An asparagine at the start of a helix lies at the heart of this site on the bacterial UPF0352 protein Spea_1764, where side chains from all three heavy-chain loops of an antibody Fv converge. The structures and binding outcomes described here all come from computation, and none has been measured.

Target sequence: MAIQSKYSNAQVESIIAELLAVLEKHQSPTDLSLMALGNCVTHLLQKKVPAEAREVVAEQFAKALSRSVKS

Starting Fv: VH: QVQLVQSGAEVKKPGASVKVSCKGSGYKLHKLFLHWVRQAPGQRLEWIGEIELMFQEVKYNQKFKGRVTLTVDISASTAYMELSSLRSEDTAVYYCARLPLAKSVDKEDIWGQGTLVTVSS VL: DVVMTQSPLSLPVTPGEPASISCRSSQSVVDSKGYTYLNWYLQKPGQSPQLLIYGVSNRASGVPDRFSGSGSGTDFTLKISRVEAEDVGVYYCMQGLQDPLTFGQGTKVEIK

In silico complex, binder last:
């Protein structure tokens, strides 16, 4: 059963657009952008996810990312 | 030439189910949200729901909650909408679409060609 | 649900003349940061809808500059400065701020 989203499209797309605008403002090349975003994800997992669940959540995120970049 | 290609027209009896497919060409299916919208004859467009394609989270118009299921097969670049317990008022053309908003990063407007679903006894 | 109300519902026009379509939302479609989630679509006979205007006033790619959008809060307008034969069809406004996403009733534009 698919997970029910609790966020509006407007909220989600606005946040994504603002994050990407920050990277564009700095003229950040792809490798720098991935370094910055990766550290943001790591920080959020360490701060917001209980230690015993972090690896599972990180693996789920990595699978979703890998699946999403296939074309 | 980037397109969303939907499955063909369906004729169903009341109480049956229908599953409409939507195949994306290229990378478009794997970005953000894919929406489903229907249009009964002579009526306005009506949003059915959406699927977020990275995490496969769904949101349904409450009008259809319990009867609609949205899924995606990433390996086949194909999304599906299944509507169950069909009624005559479900007769409509069903669309899959990208619906860009004011702050969307990607502003491409892409609609499938539509799938006519006819529910008659 | 946010109700989108269009006026007029039928708009016969003479080619070369301007046309104007009104859309009113039952509640604000402006978010807390001031972004307005109002789109206009055209559905030509026998075709899927196509985006004309997003975010009140931004023309989608390939849309001629005779189409313009304006408005704020709950009141919005689509204008066609000079209607051409290819502009016939049904025009819909849509709000994208609140779920469910909702469309207006449509305005049928036809050549008289």
């Amino acid at each position: 059963m698919a997970i029910q989203s609790k966020y509006s499209n407007a909220q989600v797309e606005s946040i994504i657009a603002e994050l990407l605008a920050v990277l564009e403002k700095h003229q950040s090349p792809t490798d720098l952008s991935l370094m910055a975003l990766g550290n943001c994800v790591t920080h959020l997992l360490q701060k917001k996810v209980p230690a015993e669940a972090r690896e599972v959540v990180a693996e789920q995120f990595a699978k979703a990312l890998s699946r999403s970049v296939k074309s | 030439q980037v397109q969303l290609v939907q499955s063909g027209a369906e004729v169903k009896k009341p109480g049956a189910s229908v599953k409409v497919s939507c195949k994306g060409s290229g990378y478009k299916l794997h970005k953000l949200f894919l929406h489903w919208v229907r249009q009964a004859p002579g009526q306005r467009l009506e949003w059915i729901g959406e699927i977020e394609l990275m995490f496969q989270e769904v949101k349904y118009n409450q009008k259809f909650k319990g009867r609609v299921t949205l899924t995606v097969d990433i390996s086949a670049s194909t999304a599906y909408m299944e509507l169950s317990s069909l009624r005559s008022e479900d007769t409509a053309v069903y669309y899959c679409a990208r619906l860009p908003l004011a702050k969307s990063v990607d502003k491409e407007d892409i609609w499938g060609q539509g799938t006519l679903v006819t529910v008659s006894s | 649900d946010v109700v989108m109300t269009q006026s007029p519902l039928s708009l016969p026009v003479t080619p070369g003349e301007p046309a104007s379509i009104s859309c009113r939302s039952s509640q604000s479609v402006v978010d807390s940061k001031g972004y307005t989630y109002l789109n206009w679509y055209l559905q030509k006979p026998g075709q899927s809808p196509q985006l004309l205007i997003y975010g009140v006033s931004n023309r989608a790619s390939g849309v001629p500059d005779r189409f313009s959008g304006s408005g704020s809060g709950t009141d919005f307008t689509l204008k066609i400065s000079r209607v051409e034969a290819e502009d016939v069809g049904v025009y819909y406004c849509m709000q994208g701020l609140q779920d469910p996403l909702t469309f207006g009733q449509g305005t049928k534009v036809e050549i008289k």

Antibody residues carry the prefix H: or L: for the heavy or light chain, and target residues carry none. Numbering is sequential along each chain. The asparagine is N9, and its helix continues through E13, S14 and E18. The Fv also meets the target's N-terminal tail and its C-terminal stretch, F61 to S71. Each step modifies the template, the best design so far, and is compared with it.

## Step 1: H:H30Q, H:L32E and H:Q56E

Together, H:H30Q and H:L32E in CDR-H1 and H:Q56E in CDR-H2 are predicted to diminish binding. In the template, H:H30 rests against S68 and S71 and hydrogen-bonds to the K70 backbone, while H:L32 grazes E13 and I16, and H:Q56 grazes A2, I3 and R67. The variant cannot be placed reliably. Repulsion between H:E32 and E13 is plausible, but no substitution is tested alone. The template stays.

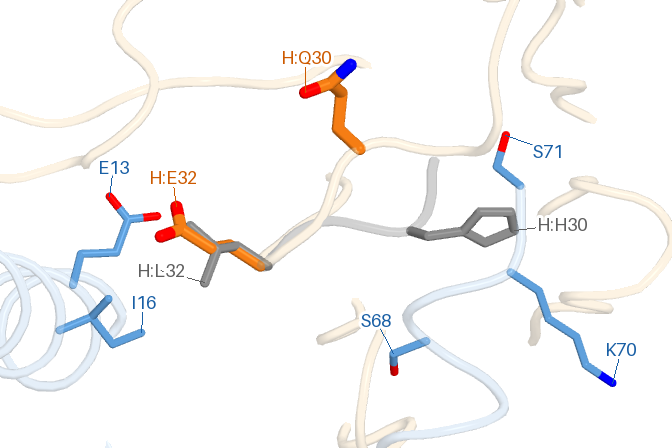
H:H30Q and H:L32E, laid onto the template's pose near E13, I16, S68 and S71, with old side chains gray, new ones orange and target residues blue. Throughout, dashed lines are the polar contacts of just the one model drawn; the text goes by what most predictions agree on, which may be fewer bonds.

## Step 2: H:G26S

The CDR-H1 substitution H:G26S is predicted to be neutral. The glycine makes no lasting contact, whereas serine reaches S71, and packing is added at E13 and N9. However, H:H30 leaves S71, and the H:M54 backbone loses its hydrogen bond to R67. Gains and losses appear to cancel, and glycine is kept.

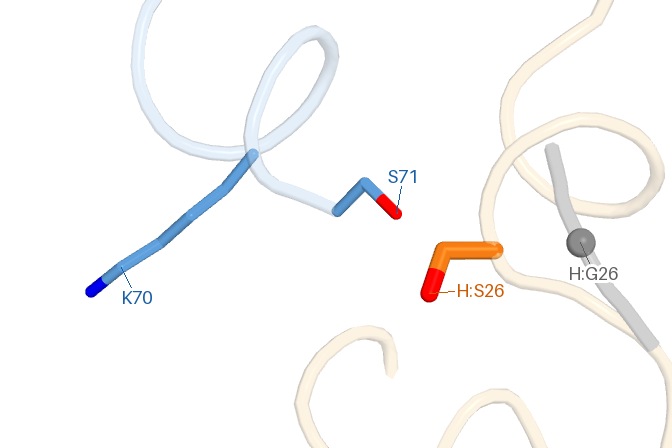
H:G26S beside K70 and S71, with the template laid onto the new pose.

## Step 3: L:Y37D

With L:Y37D in CDR-L1, computed binding goes down sharply. The tyrosine lies against the methyl group of A10. No dependable pose emerges for the variant, but a short, charged aspartate is probably a poor cover for this nonpolar spot. Tyrosine stays.

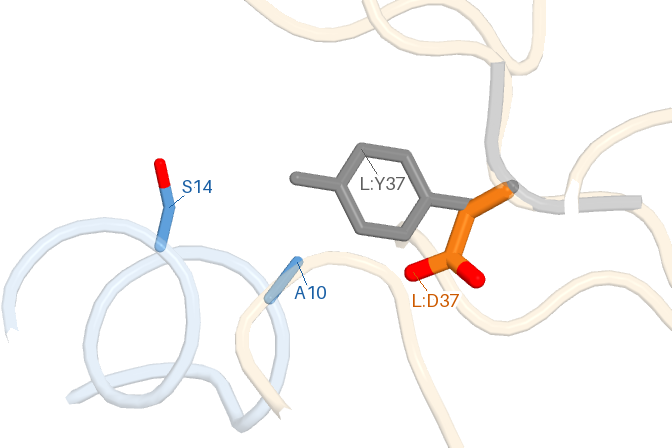
L:Y37D near A10 and S14, laid onto the template's pose.

## Step 4: H:F33V

The CDR-H1 variant H:F33V is predicted to bind far more weakly. The phenylalanine ring spans N9, V12 and E13, a full turn of helix. Valine presumably lacks that reach and offers no polar group in compensation, although the variant's placement is uncertain. It is set aside.

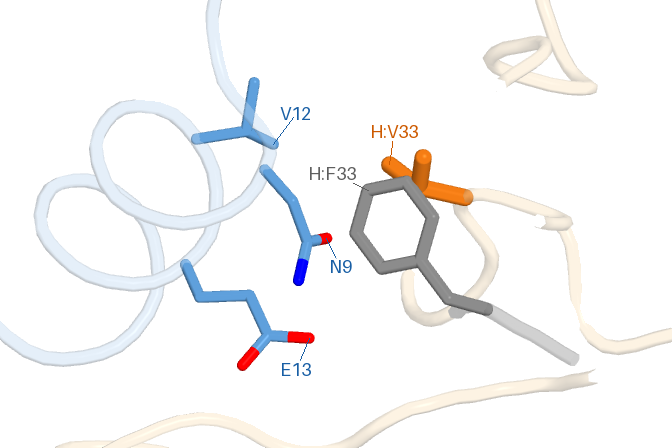
H:F33V facing N9, V12 and E13.

## Step 5: H:L32M, H:F33N and H:E50S

Combining H:L32M, H:F33N and H:E50S leaves computed binding about the same. H:N33 trades the ring's packing for a hydrogen bond to N9, and H:S50 in CDR-H2 bonds to N9 as the glutamate does. H:M32 gives up leucine's faint contacts. Elsewhere, the bonds from H:H35 to N9 and H:M54 to R67 disappear, as does H:H30's packing on S71. The ring is thus replaceable in this company, perhaps because N9 welcomes polar partners. The template is unchanged.

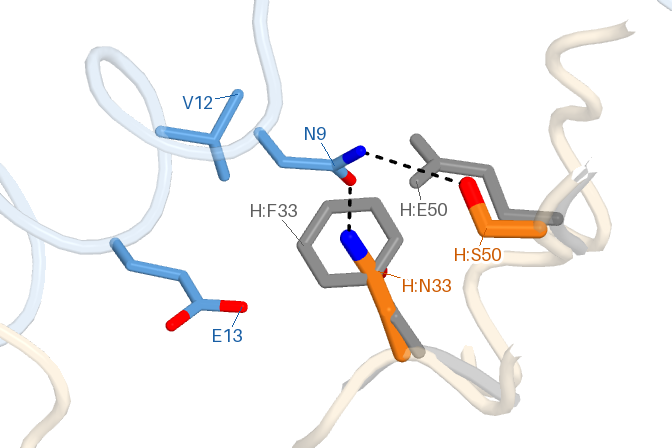
H:F33N and H:E50S around N9, V12 and E13.

## Step 6: L:Y37W

L:Y37W is predicted to be strongly deleterious. Tryptophan preserves the aromatic character that tyrosine presents to A10, yet gives no trustworthy pose. Taken with the aspartate result, this suggests that tyrosine's particular size and shape matter, and it remains in place.

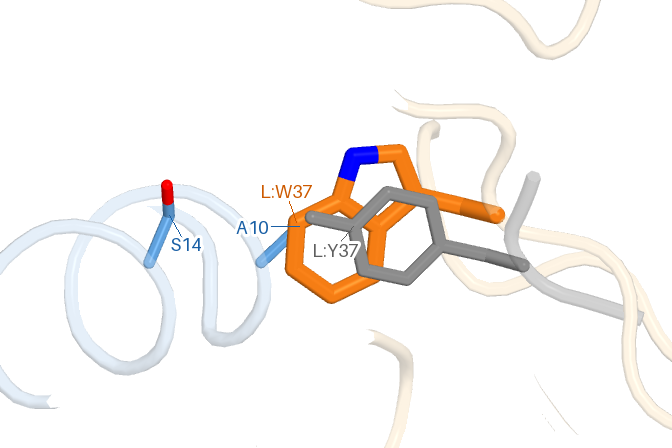
L:Y37W beside A10 and S14.

## Step 7: H:L53R, H:M54V and H:S104T

The set H:L53R, H:M54V and H:S104T is expected to hurt binding. In the template's CDR-H2, H:L53 has no stable partner on the target, while H:M54 lies across A64 and L65 and bonds through its backbone to R67. In CDR-H3, H:S104 hydrogen-bonds to E13. Branched valine and threonine may fit these sites poorly, but with the variant's pose unresolved, the cause stays open. None is kept.

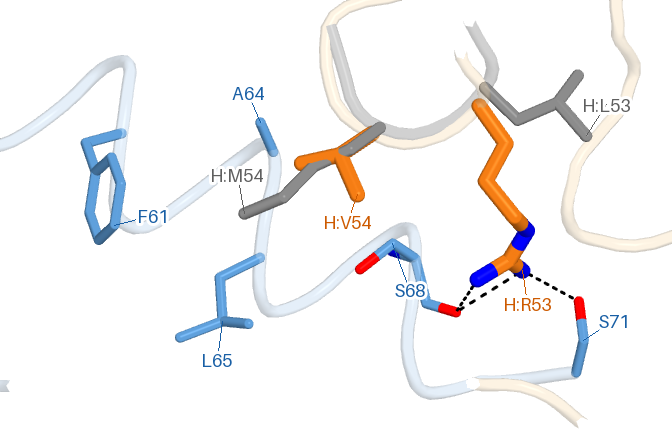
H:M54V and H:L53R near F61, A64, L65 and S68.

## Step 8: H:H30I, H:V58W and L:Y35F

An Fv carrying H:H30I, H:V58W and L:Y35F is predicted to bind more weakly. H:V58 touches A2 and pairs its backbone with those of I3 and S5, an arrangement that tryptophan might crowd. The other substitutions remove polar groups, from H:H30 near K70 and from L:Y35, which skims S14 and E18. The new contacts cannot be established, and the template stands.

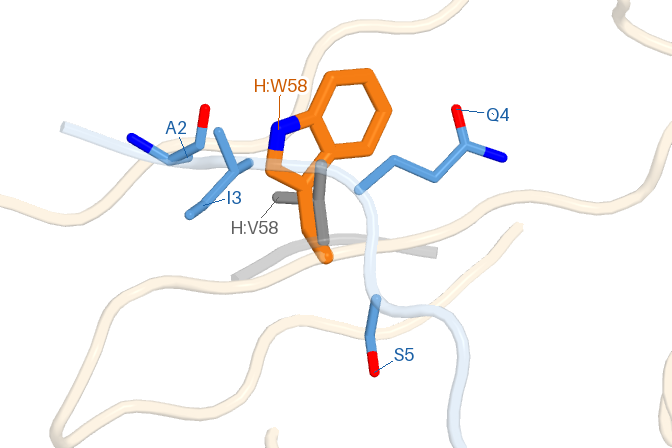
H:V58W alongside A2, I3, Q4 and S5.

## Step 9: H:K103R

In CDR-H3, H:K103R is predicted to boost binding. Lysine merely leans on S14. Arginine keeps that contact, hydrogen-bonds to S14 and forms a salt bridge with E18, although H:H30 loses its packing on S71. Since the charge is unchanged, the gain probably comes from the reach of the broad guanidinium group, which can engage successive helical turns. This variant becomes the template.

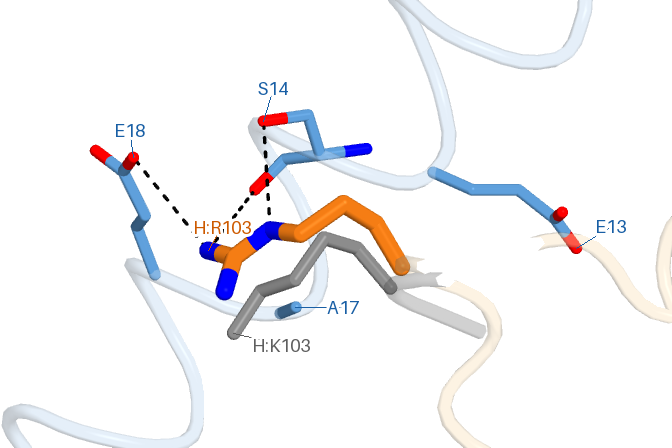
H:K103R with E13, S14, A17 and E18.

## Step 10: H:L101W

H:L101W, also in CDR-H3, is expected to hurt binding badly. Leucine fits against N9 and A10 in the middle of the interface. The variant has no convincing pose, and a likely reason is that a rigid indole needs more room than this spot allows. Leucine is retained.

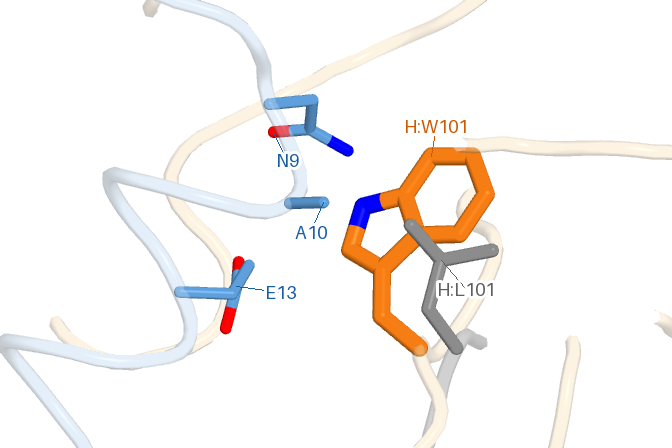
H:L101W near N9, A10 and E13.

## Step 11: H:H30N

With H:H30N, the Fv is predicted to bind much more tightly. In the current template, the histidine only brushes S71. Asparagine settles against S68, with hydrogen bonds involving both its own backbone and the serine's. H:K28 also gains a bond to the S71 backbone, while H:V58 loses contact with Q4. The short amide seems well matched to backbone groups exposed at the helix end. The earlier glutamine and isoleucine came with other substitutions, so they offer no clean comparison. H:N30 is carried forward.

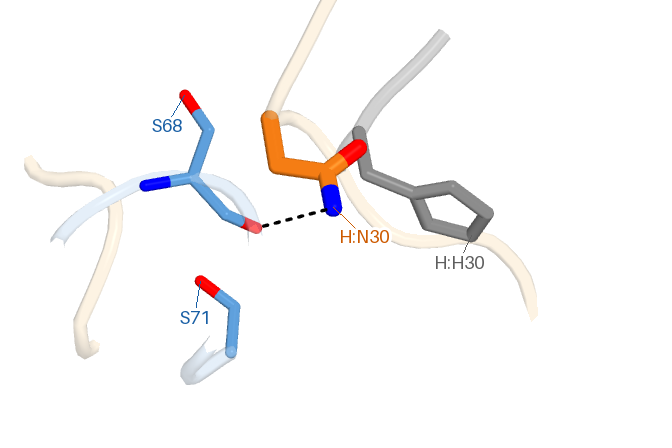
H:H30N beside S68 and S71.

## Step 12: H:F33V

Repeated on the current template, H:F33V is predicted to diminish binding greatly. The ring it removes still covers N9, V12 and E13, and the variant again cannot be positioned with confidence. The new contacts at E18 and S68 apparently do not make up for the loss. Phenylalanine stays.

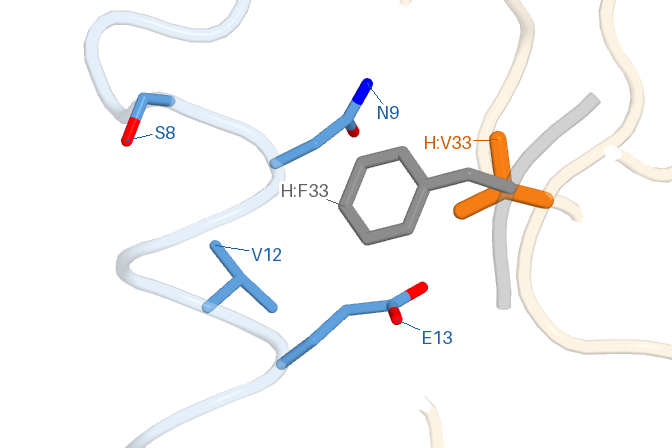
H:F33V with S8, N9, V12 and E13.

## Step 13: H:L101T, H:R103N and H:S104H

When CDR-H3 takes H:L101T, H:R103N and H:S104H, computed binding goes down steeply. Threonine hydrogen-bonds to E13 but gives up leucine's packing on N9 and A10. Asparagine holds S14 without the salt bridge to E18, and histidine scarcely meets E13, to which serine bonds. Contacts from H:H35 and H:E50 to N9 also shift. The new bond seems a poor exchange for these losses, whose individual costs are unknown. The set is dropped.

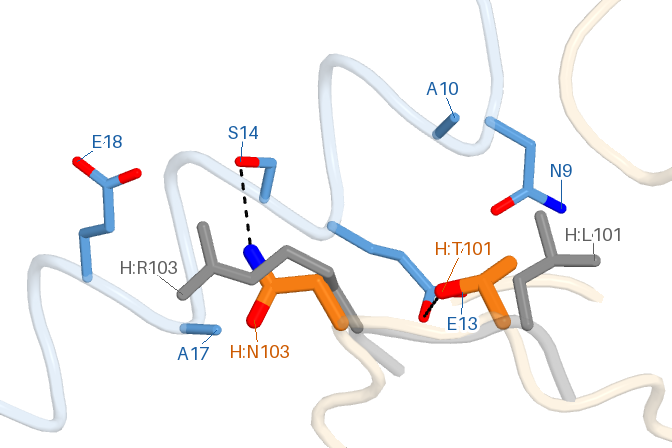
H:R103N and H:L101T along N9, A10, E13, S14 and E18.

## Step 14: H:Q56G, H:E57M and L:K33N

Jointly, H:Q56G, H:E57M and L:K33N are predicted to be highly deleterious. H:G56, like the glutamine, hardly contacts the tail, and H:M57 only skims I3 and S5, where glutamate packs. In CDR-L1, the salt bridge from L:K33 to E18 becomes a hydrogen bond from an uncharged side chain. H:M54 also loses its bond to R67. Lost charge pairing and a more flexible CDR-H2 could both contribute. The template is kept.

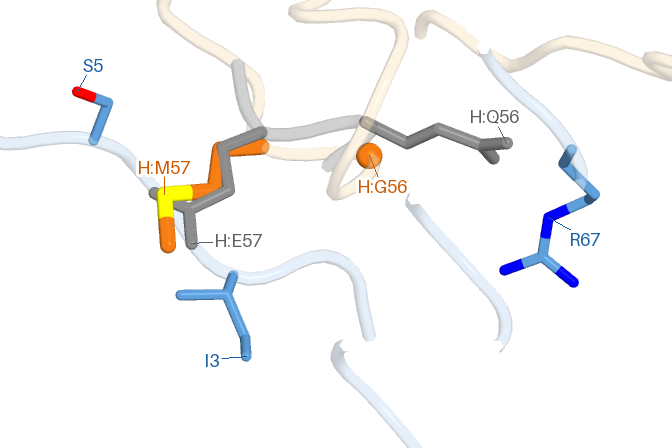
H:E57M and H:Q56G near I3, S5 and R67.

## Step 15: H:E57A, H:K59L and L:D99S

The combination of H:E57A, H:K59L and L:D99S is predicted to be beneficial. H:A57 keeps the contact with S5 but not I3, and H:L59 rests on S8, whereas the lysine lies against Y7. In CDR-L3, L:S99 grazes S8 just as aspartate does. H:F33 now reaches S8, the H:Q56 backbone pairs with that of I3, and H:V105 bonds through its backbone to E13 while leaving A17. Smaller, uncharged side chains may let the tail sit more snugly, but the credit belongs to the group. All three enter the template.

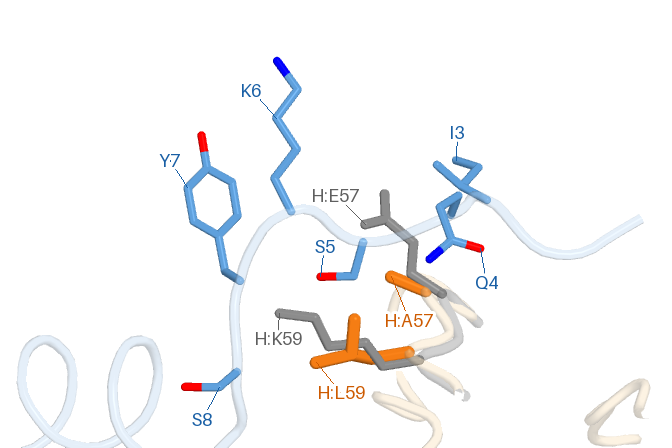
H:K59L and H:E57A beside the target's tail from I3 to S8.

## Step 16: H:L101K

The H:L101K variant is predicted to bind more weakly. Lysine gains a hydrogen bond to N9 and a salt bridge with E13, but leucine's packing on N9 and A10 is gone. H:F33 leaves S8, and H:V105 loses its bond to E13 while regaining A17. The polar contacts probably fail to repay the lost fit and the cost of stripping water from a charge. Leucine stays.

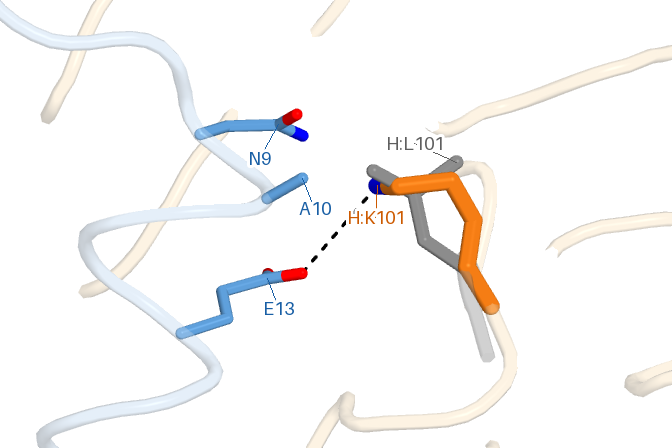
H:L101K among N9, A10 and E13.

## The resulting design

The best design overall is the template from step 15, which carries H:H30N, H:E57A, H:K59L, H:K103R and L:D99S. It is predicted to bind far more tightly than the starting Fv.

Final Fv: VH: QVQLVQSGAEVKKPGASVKVSCKGSGYKLNKLFLHWVRQAPGQRLEWIGEIELMFQAVLYNQKFKGRVTLTVDISASTAYMELSSLRSEDTAVYYCARLPLARSVDKEDIWGQGTLVTVSS VL: DVVMTQSPLSLPVTPGEPASISCRSSQSVVDSKGYTYLNWYLQKPGQSPQLLIYGVSNRASGVPDRFSGSGSGTDFTLKISRVEAEDVGVYYCMQGLQSPLTFGQGTKVEIK

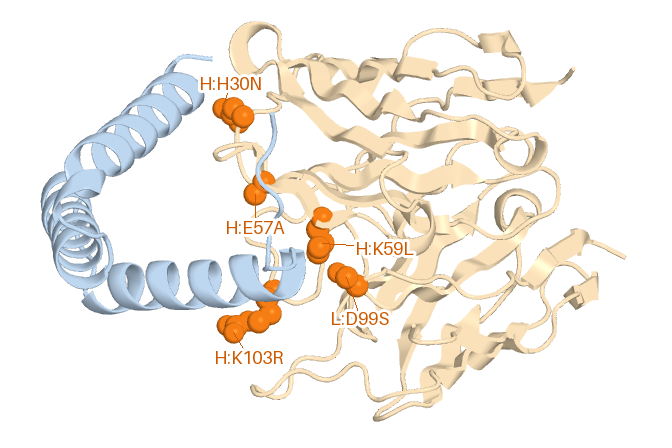
The final complex, with the target pale blue, the Fv pale orange and side chains that differ from the start as orange spheres.

Around N9 and A10, the predictions favor closely fitted packing from H:F33, H:L101 and L:Y37, with H:H35 and H:E50 supplying hydrogen bonds. They disfavor tryptophan or lysine at H:101, tryptophan or aspartate at L:37, and valine at H:33. Asparagine at H:33 is tolerated alongside H:L32M and H:E50S.

Farther along that helix, they favor positive charge near E18, with arginine preferred to lysine at H:103. L:K33 and the small hydroxyl side chain of H:S104, which serves E13, also appear worth keeping, although both are varied only in groups.

At the target's C-terminal end, the clearest predicted preference is for asparagine at H:30 against S68, while nonpolar H:M54 and H:F55 cover F61, A64 and L65. Along the N-terminal tail, the favored arrangement is backbone pairing through H:Q56 and H:V58, with uncharged H:A57, H:L59 and L:S99 taken as a set. Overall, the predictions favor adding polar contacts at the edges of the site while avoiding extra bulk or charge at its center.